Biochemist: The site mixes greasy side chains with charged ones across helices, strands and loops. How does a nanobody cover the former without stranding the latter? Our target is a sucrose-phosphatase C-terminal domain-containing protein from a Chloroflexota bacterium.

Target: MNMSERVNREIGELHQFFEDWFLGKLPQTKEAFARFSSHMAEDFHIIPPSGAIISREELINNLWNAHNNTDAEFKIWVENIQVYVRPSFIYATYEEWQRRDGETTVRLSTAIFQEIEGAANQLQWLHVHETWMKP

Starting nanobody, numbered sequentially: QVQLQESGGGLVQAGGSLRLSCAASGRSLRNADMGWYRQAPGKERELVATILDPFFIIYADSVRGRFTIARDNAKNTVYLQMNSLNPEDTAVYYCNAVVYDRRDGRDYDYWGQGTQVTVSS

The two are predicted to dock like this:
């Protein structure tokens, strides 16, 4: 599996995890949650469209408490993934689409990865930066 | 159009608890960033806690571990549970919503009128 295929797979699988987690389709256990938590670097941060800087610790606590916290109409998926390989890291841009309660939103996301042994797809998330995108 | 109405403020002794509510009307705010700010006399308005869409929560360092923000989407309401209050928490507390409008690509801020919280020693 080439790097582009691995990155596409990691981004898709993690967003499927988010959908399943928010809908309560996964058990709220450390084992199920590890699909997310084990893939985040120790110093991972995400910047959502508001411009806040969210640490790994904050993200883990927030996501844990967000288990089964949405109604039946929630979908999250990704489109238009572009992968860029550099000597010491990989980054990708993609569209994160959400449908929630009859509303559809789109974020343009940049994710930075490095390779890691033992993780699914052998990729670790280092950073995510997101902006709103017009549909 | 969005209107925000705060309630639940009042006078409480140090060590006590209060729960603030912010009811929104006009539209569903499920996908909005919602939160609480406060302003003590002579000070700038400061962030207390915010829920960023869809699940990110930020607390000011001064309230972390004592305050809990929660959203009830069915009631279009955000809550702030304030425990272990101290006199430095005395302020007017404001509800805030930031709504992204996909048609023009802009964020719009909405504010409530504020509710007074006073913590006596």
């Amino acid at each position: 599996m080439n790097m582009s295929e691995r990155v596409n797979r990691e981004i898709g699988e993690l967003h499927q995890f988010f959908e399943d987690w928010f809908l309560g389709k996964l058990p709220q256990t450390k084992e199920a949650f590890a699909r997310f938590s084990s893939h985040m670097a120790e110093d991972f941060h995400i910047i959502p469209p508001s411009g806040a800087i969210i640490s790994r610790e904050e993200l883990i606590n927030n996501l844990w408490n967000a288990h089964n916290n949405t109604d039946a109409e929630f979908k999250i998926w990704v489109e238009n993934i572009q992968v860029y390989v550099r000597p010491s890291f990989i980054y990708a841009t993609y569209e994160e689409w959400q449908r929630r309660d009859g509303e559809t939103t789109v974020r343009l996301s940049t994710a930075i990865f490095q390779e890691i042994e033992g993780a699914a797809n052998q990729l670790q998330w280092l950073h995510v930066h997101e902006t709103w995108m017009k549909p | 159009q969005v209107q925000l109405q705060e309630s639940g403020g009042g006078l409480v002794q140090a060590g006590g608890s209060l729960r603030l509510s912010c009811a929104a009307s006009g539209r569903s705010l499920r996908n909005a960033d919602m939160g609480w700010y406060r302003q003590a006399p002579g000070k700038e308005r400061e962030l207390v806690a915010t829920i960023l869409d869809p699940f990110f929560i930020i607390y000011a360092d001064s309230v972390r571990g004592r305050f809990t923000i929660a959203r009830d989407n069915a009631k279009n309401t955000v809550y702030l549970q304030m425990n272990s209050l101290n006199p430095e928490d005395t302020a007017v507390y404001y509800c805030n919503a930031v709504v992204y409008d996909r048609r023009d690509g802009r964020d719009y801020d909405y504010w409530g009128q504020g509710t007074q919280v006073t913590v006596s020693s």

Structural biologist: Bear in mind that these structures and outcomes are computed, plausible but unverified. The starting nanobody has no reliable pose, so we cannot assign it contacts.

Biochemist: Before I order serine in place of Arg30, in CDR1, does it hurt binding?

Structural biologist: No, it's predicted to be essentially neutral. The pose remains unsettled, and we keep the original.

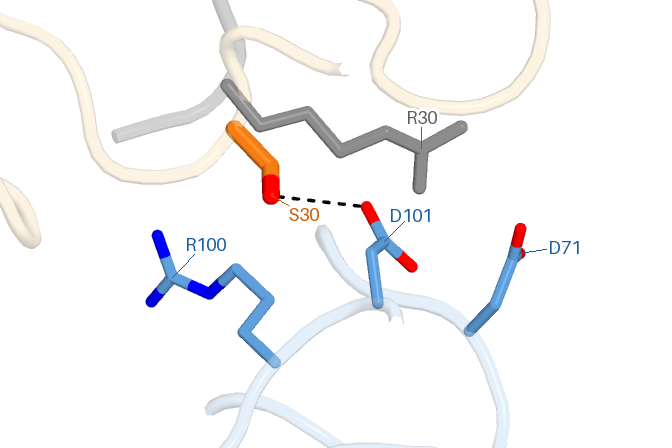
Serine in place of Arg30 near target Arg100 and Asp101, with the old side chain gray, the new orange and the target blue. Dashes in these pictures mark polar contacts in a single prediction; the discussion ignores those that don't recur across predictions.

Biochemist: Is threonine in place of Asp107, in CDR3, deleterious?

Structural biologist: No, it's neutral in the prediction, again with no dependable pose.

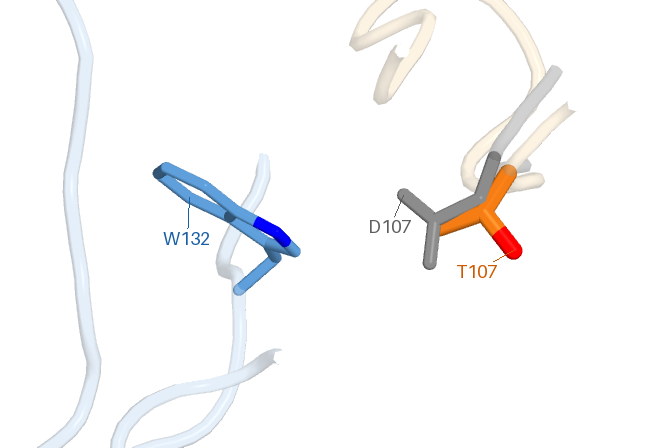
Threonine in place of Asp107, near target Trp132.

Biochemist: Any penalty from tyrosine in place of Phe55, in CDR2?

Structural biologist: Yes, a predicted penalty. The added hydroxyl may be awkward to bury, but without a pose that is a guess.

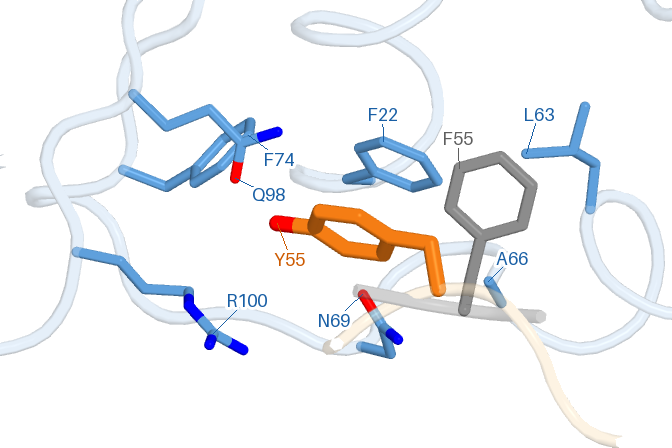
Tyrosine in place of Phe55, near target Phe22, Leu63 and Ala66.

Biochemist: Is binding lost with phenylalanine in place of neighboring Pro54?

Structural biologist: No, the predicted gain is large, making this variant the incumbent. A pose emerges, with the ring against target Phe22, Phe74 and Arg100. Either that packing or release from proline's rigid backbone could be responsible.

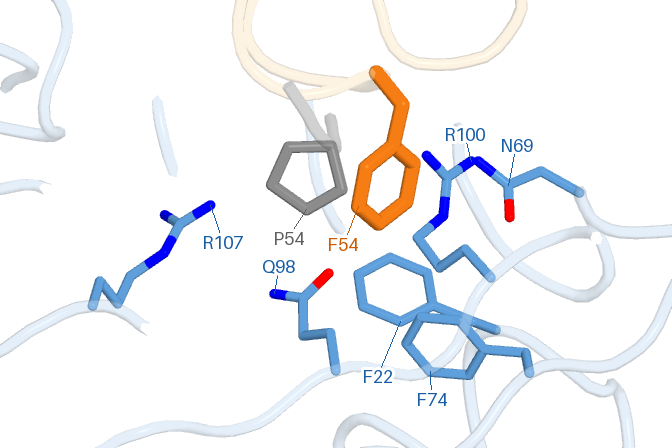
Phenylalanine in place of Pro54, near target Phe22, Phe74 and Arg100.

Biochemist: Arg103 in CDR3 grazes target Lys134. Would glutamate in its place hurt?

Structural biologist: No, predicted binding hardly moves. A backbone hydrogen bond to Lys134 appears, while the nanobody's Leu52 leaves target Ser50. We keep arginine.

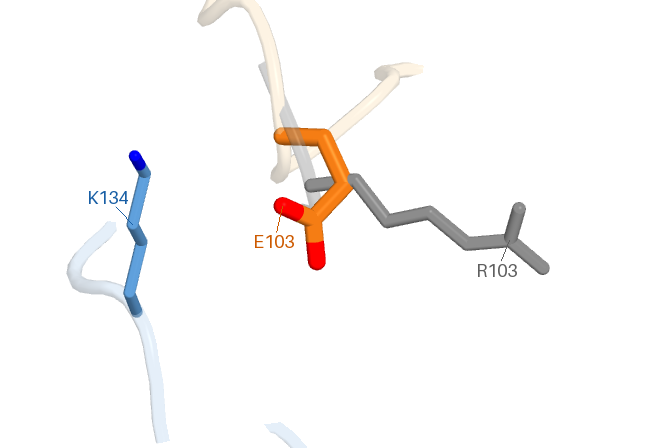
Glutamate in place of Arg103, near target Lys134.

Biochemist: Is lysine in place of Arg103 deleterious?

Structural biologist: No, it too is modelled as neutral, and only brushes target Lys134. Charge seems unimportant here, and the incumbent stands.

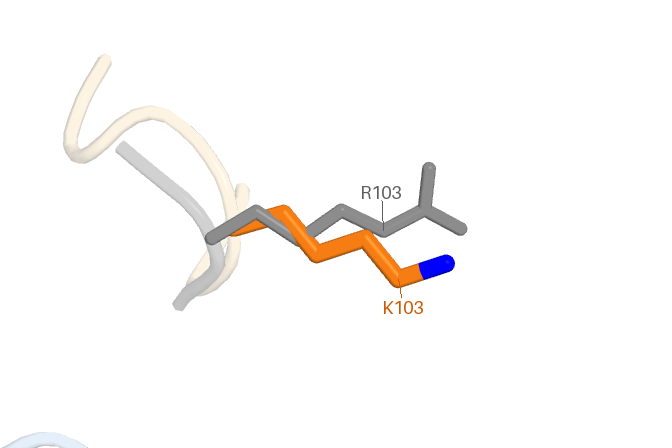
Lysine in place of Arg103, with no target residue close enough to draw.

Biochemist: Ile57 in CDR2 makes a backbone hydrogen bond to target Asn62. Any penalty from lysine in its place?

Structural biologist: None predicted, and no bonus, so isoleucine stays. The neighbors shift their packing, but that bond survives, presumably because it needs no particular side chain.

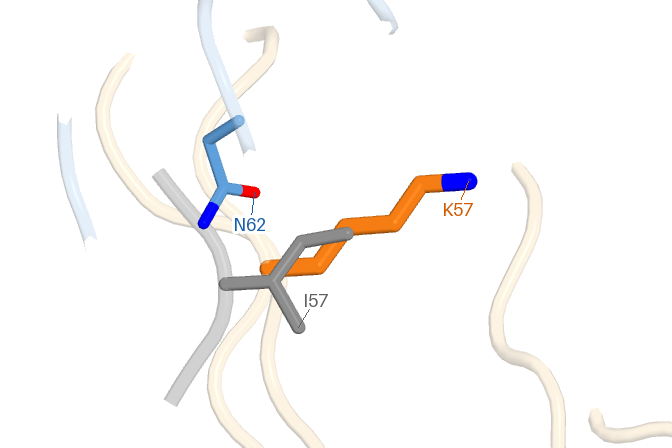
Lysine in place of Ile57, near target Asn62.

Biochemist: Leu52 in CDR2 rests on target Ser50. Arg102 in CDR3 lies against target Pro135 and hydrogen-bonds to the backbone of target Thr104. Is binding lost with isoleucine in place of Leu52 plus tyrosine in place of Arg102?

Structural biologist: No, it's gained in the prediction, and both carry forward. Isoleucine skims target Pro48, Ser50 and Ala52; tyrosine keeps the Pro135 contact without the hydrogen bond. We cannot credit either swap alone.

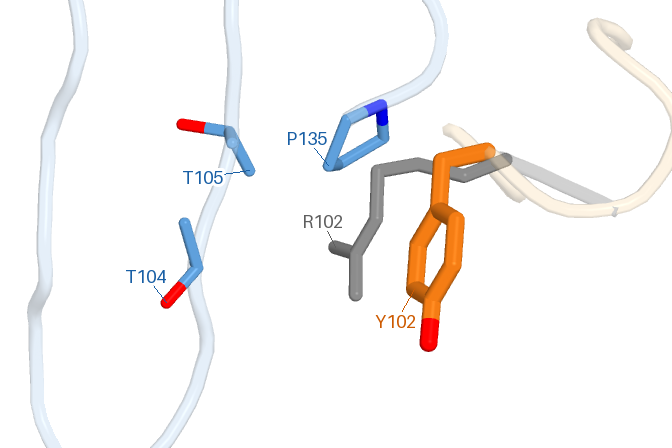
Tyrosine in place of Arg102, near target Thr104, Thr105 and Pro135.

Biochemist: Arg30 now leans on target Asp101 and forms a salt bridge with it. Does serine in its place hurt on this incumbent?

Structural biologist: No, it's actually predicted to help, and we adopt it. Serine hydrogen-bonds to Asp101, and its backbone to target Arg100. A shorter, uncharged residue may sit more comfortably beside that arginine, an advantage the earlier lack of a pose could have hidden.

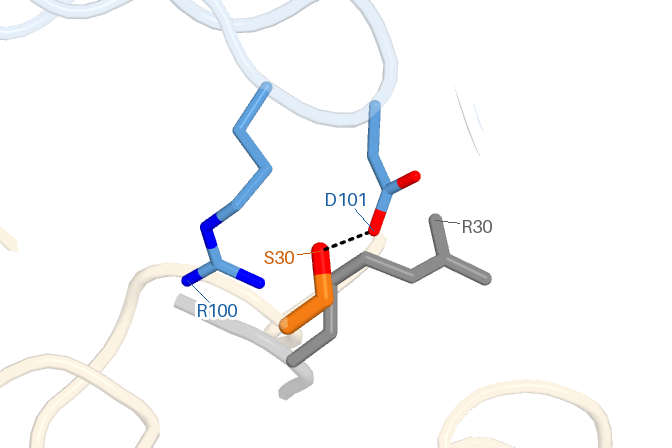
Serine in place of Arg30, near target Arg100 and Asp101.

Biochemist: Ile58 in CDR2 just reaches target Ala52. Is leucine in its place deleterious?

Structural biologist: No, it's computed to be neutral. Leucine only grazes target Ala52 and Glu58, probably too lightly to matter. We keep isoleucine.

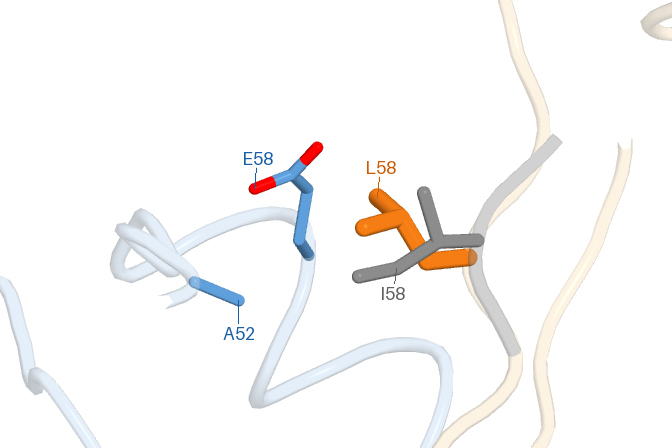
Leucine in place of Ile58, near target Ala52 and Glu58.

Biochemist: Tyr100 in CDR3 packs against target Thr105 and Trp132 and hydrogen-bonds to the target backbone at Val106 and Met133. Any penalty from glycine in its place?

Structural biologist: Yes, a large predicted penalty, so tyrosine stays. Glycine makes no lasting contact. The swap removes both packing and hydrogen bonds, and may also loosen the loop.

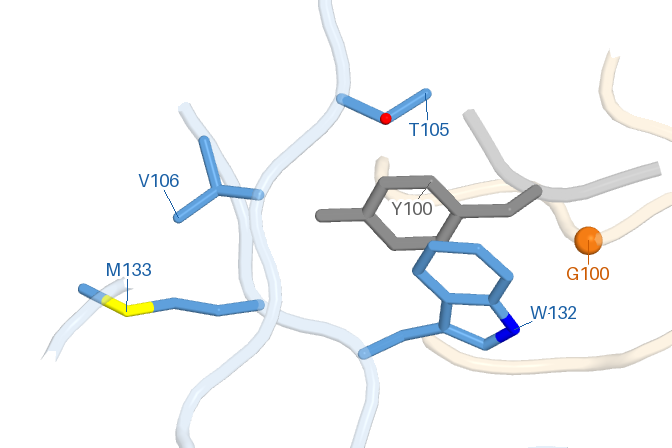
Glycine in place of Tyr100, near target Thr105, Val106, Trp132 and Met133.

Biochemist: Phe56 in CDR2 lies against target Ile54, Glu58 and Asn62. Is binding lost with isoleucine in its place?

Structural biologist: No, predicted binding improves, giving a new incumbent. Isoleucine keeps Ile54 and Asn62 but leaves Glu58, while the nanobody's Tyr102 picks up target Trp97. Perhaps a compact hydrophobe fits better than a ring.

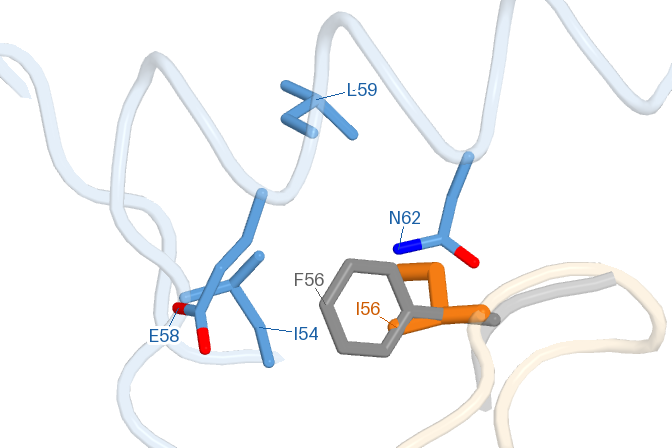
Isoleucine in place of Phe56, near target Ile54, Glu58 and Asn62.

Biochemist: Ile57 still has its backbone bond to target Asn62. Before I order methionine in its place, does it hurt?

Structural biologist: No, it's expected to be essentially neutral. As with lysine, the bond persists, and we retain isoleucine.

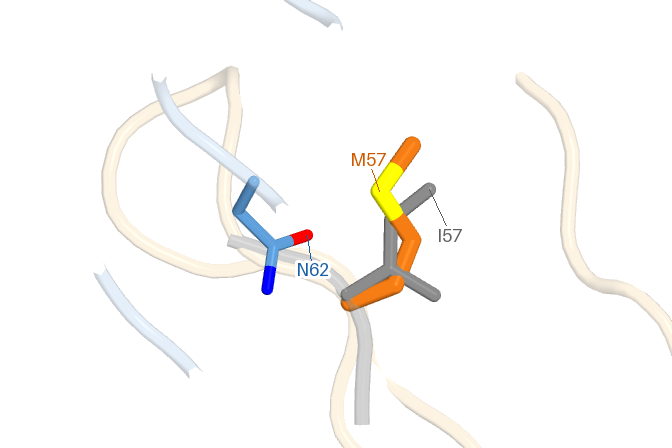
Methionine in place of Ile57, near target Asn62.

Biochemist: Ser30 hydrogen-bonds to target Asp101 and, through its backbone, target Arg100. Is asparagine in its place deleterious?

Structural biologist: No, the prediction is neutral. Only the backbone bond remains, suggesting that the Asp101 bond is dispensable. Serine stays.

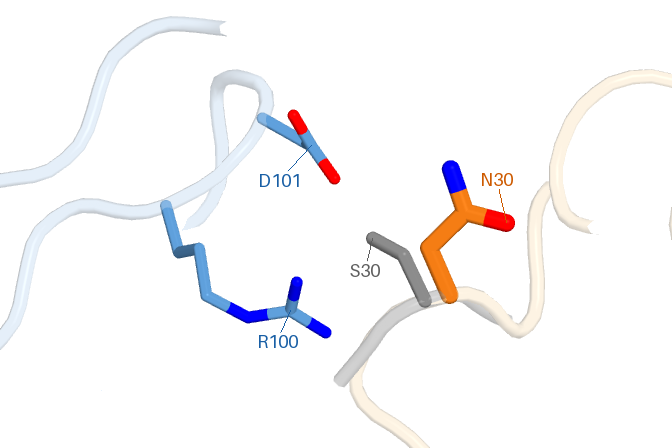
Asparagine in place of Ser30, near target Arg100 and Asp101.

Biochemist: Ile58 now rests on target Ile54, and Asp104 in CDR3 brushes target Pro135. Any penalty from leucine in place of Ile58 plus glutamate in place of Asp104?

Structural biologist: Neither penalty nor bonus is predicted, so neither is kept. Leucine skims target Ala52 and Glu58, and glutamate target Lys134. Both positions look peripheral.

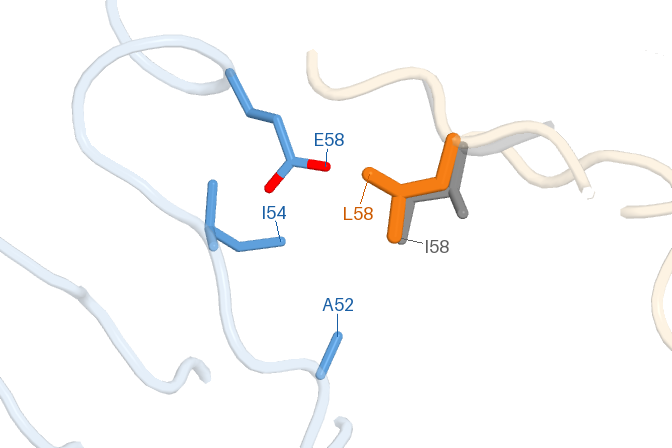
Leucine in place of Ile58, near target Ala52, Ile54 and Glu58.

Biochemist: Phe54 sits against target Phe22, Phe74 and Arg100. Is binding lost with glycine in its place?

Structural biologist: No, it's preserved in the prediction, though we keep phenylalanine. Glycine merely grazes target Asn69. In CDR1, Ser30 loses its backbone bond, while Ser28 gains target Asp101 and Asn31 gains target Thr105. Those may compensate, or the earlier gain may have come mostly from removing proline.

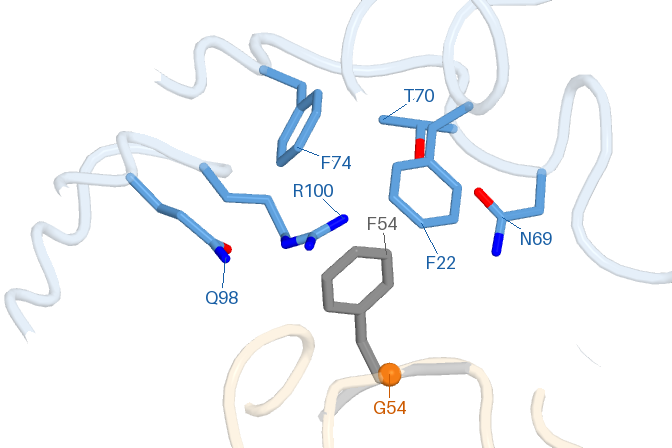
Glycine in place of Phe54, near target Phe22, Asn69, Phe74 and Arg100.

Biochemist: Tyr102 now contacts target Trp97, Thr104 and Val106. Does isoleucine in its place hurt?

Structural biologist: No, it's predicted to help, and we keep it. Isoleucine nestles against target Thr104 and Pro135, and the nanobody's Asp107 settles onto target Trp132. The smaller side chain may let CDR3 seat better.

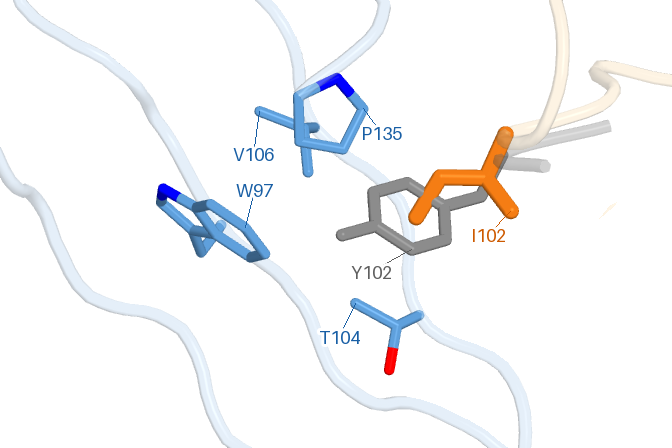
Isoleucine in place of Tyr102, near target Trp97, Thr104, Val106 and Pro135.

Biochemist: Which design comes out best?

Structural biologist: That last variant, with a confident pose and far better predicted binding than the start. It carries Ser30, Ile52, Phe54, Ile56 and Ile102.

Final nanobody: QVQLQESGGGLVQAGGSLRLSCAASGRSLSNADMGWYRQAPGKERELVATIIDFFIIIYADSVRGRFTIARDNAKNTVYLQMNSLNPEDTAVYYCNAVVYDIRDGRDYDYWGQGTQVTVSS

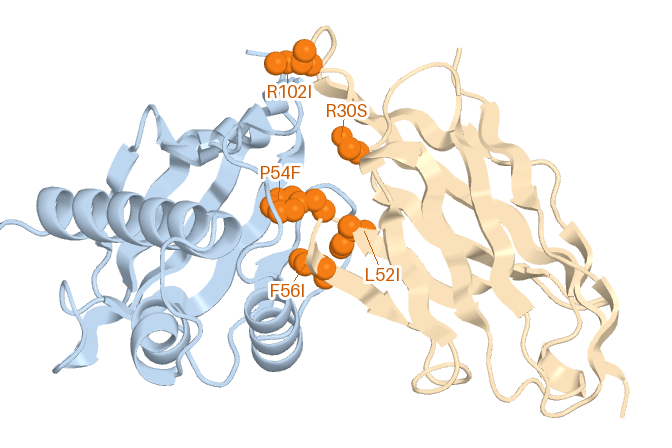
The final complex, with the target pale blue, the nanobody pale orange and side chains that differ from the start as orange spheres.

Biochemist: So what does this target want?

Structural biologist: The predictions favor an aromatic anchor on each of two nanobody loops. In CDR3, Tyr100 packs against target Thr105 and Trp132 and bonds to the nearby backbone. In CDR2, Phe55 covers target Phe22, Leu59, Asn62, Leu63 and Ala66. Around them, the predictions prefer isoleucine to a ring at 56 and 102, and a short, uncharged polar residue at 30.

Nanobody positions 57, 58 and 103 tolerate the swaps tried. Salt bridges from nanobody Arg27 to target Glu103 and nanobody Asp53 to target Arg107 also appear, but their value is untested. Avoid glycine at 100, tyrosine at 55 and proline at 54, where phenylalanine fits but glycine serves about as well in the finished surroundings.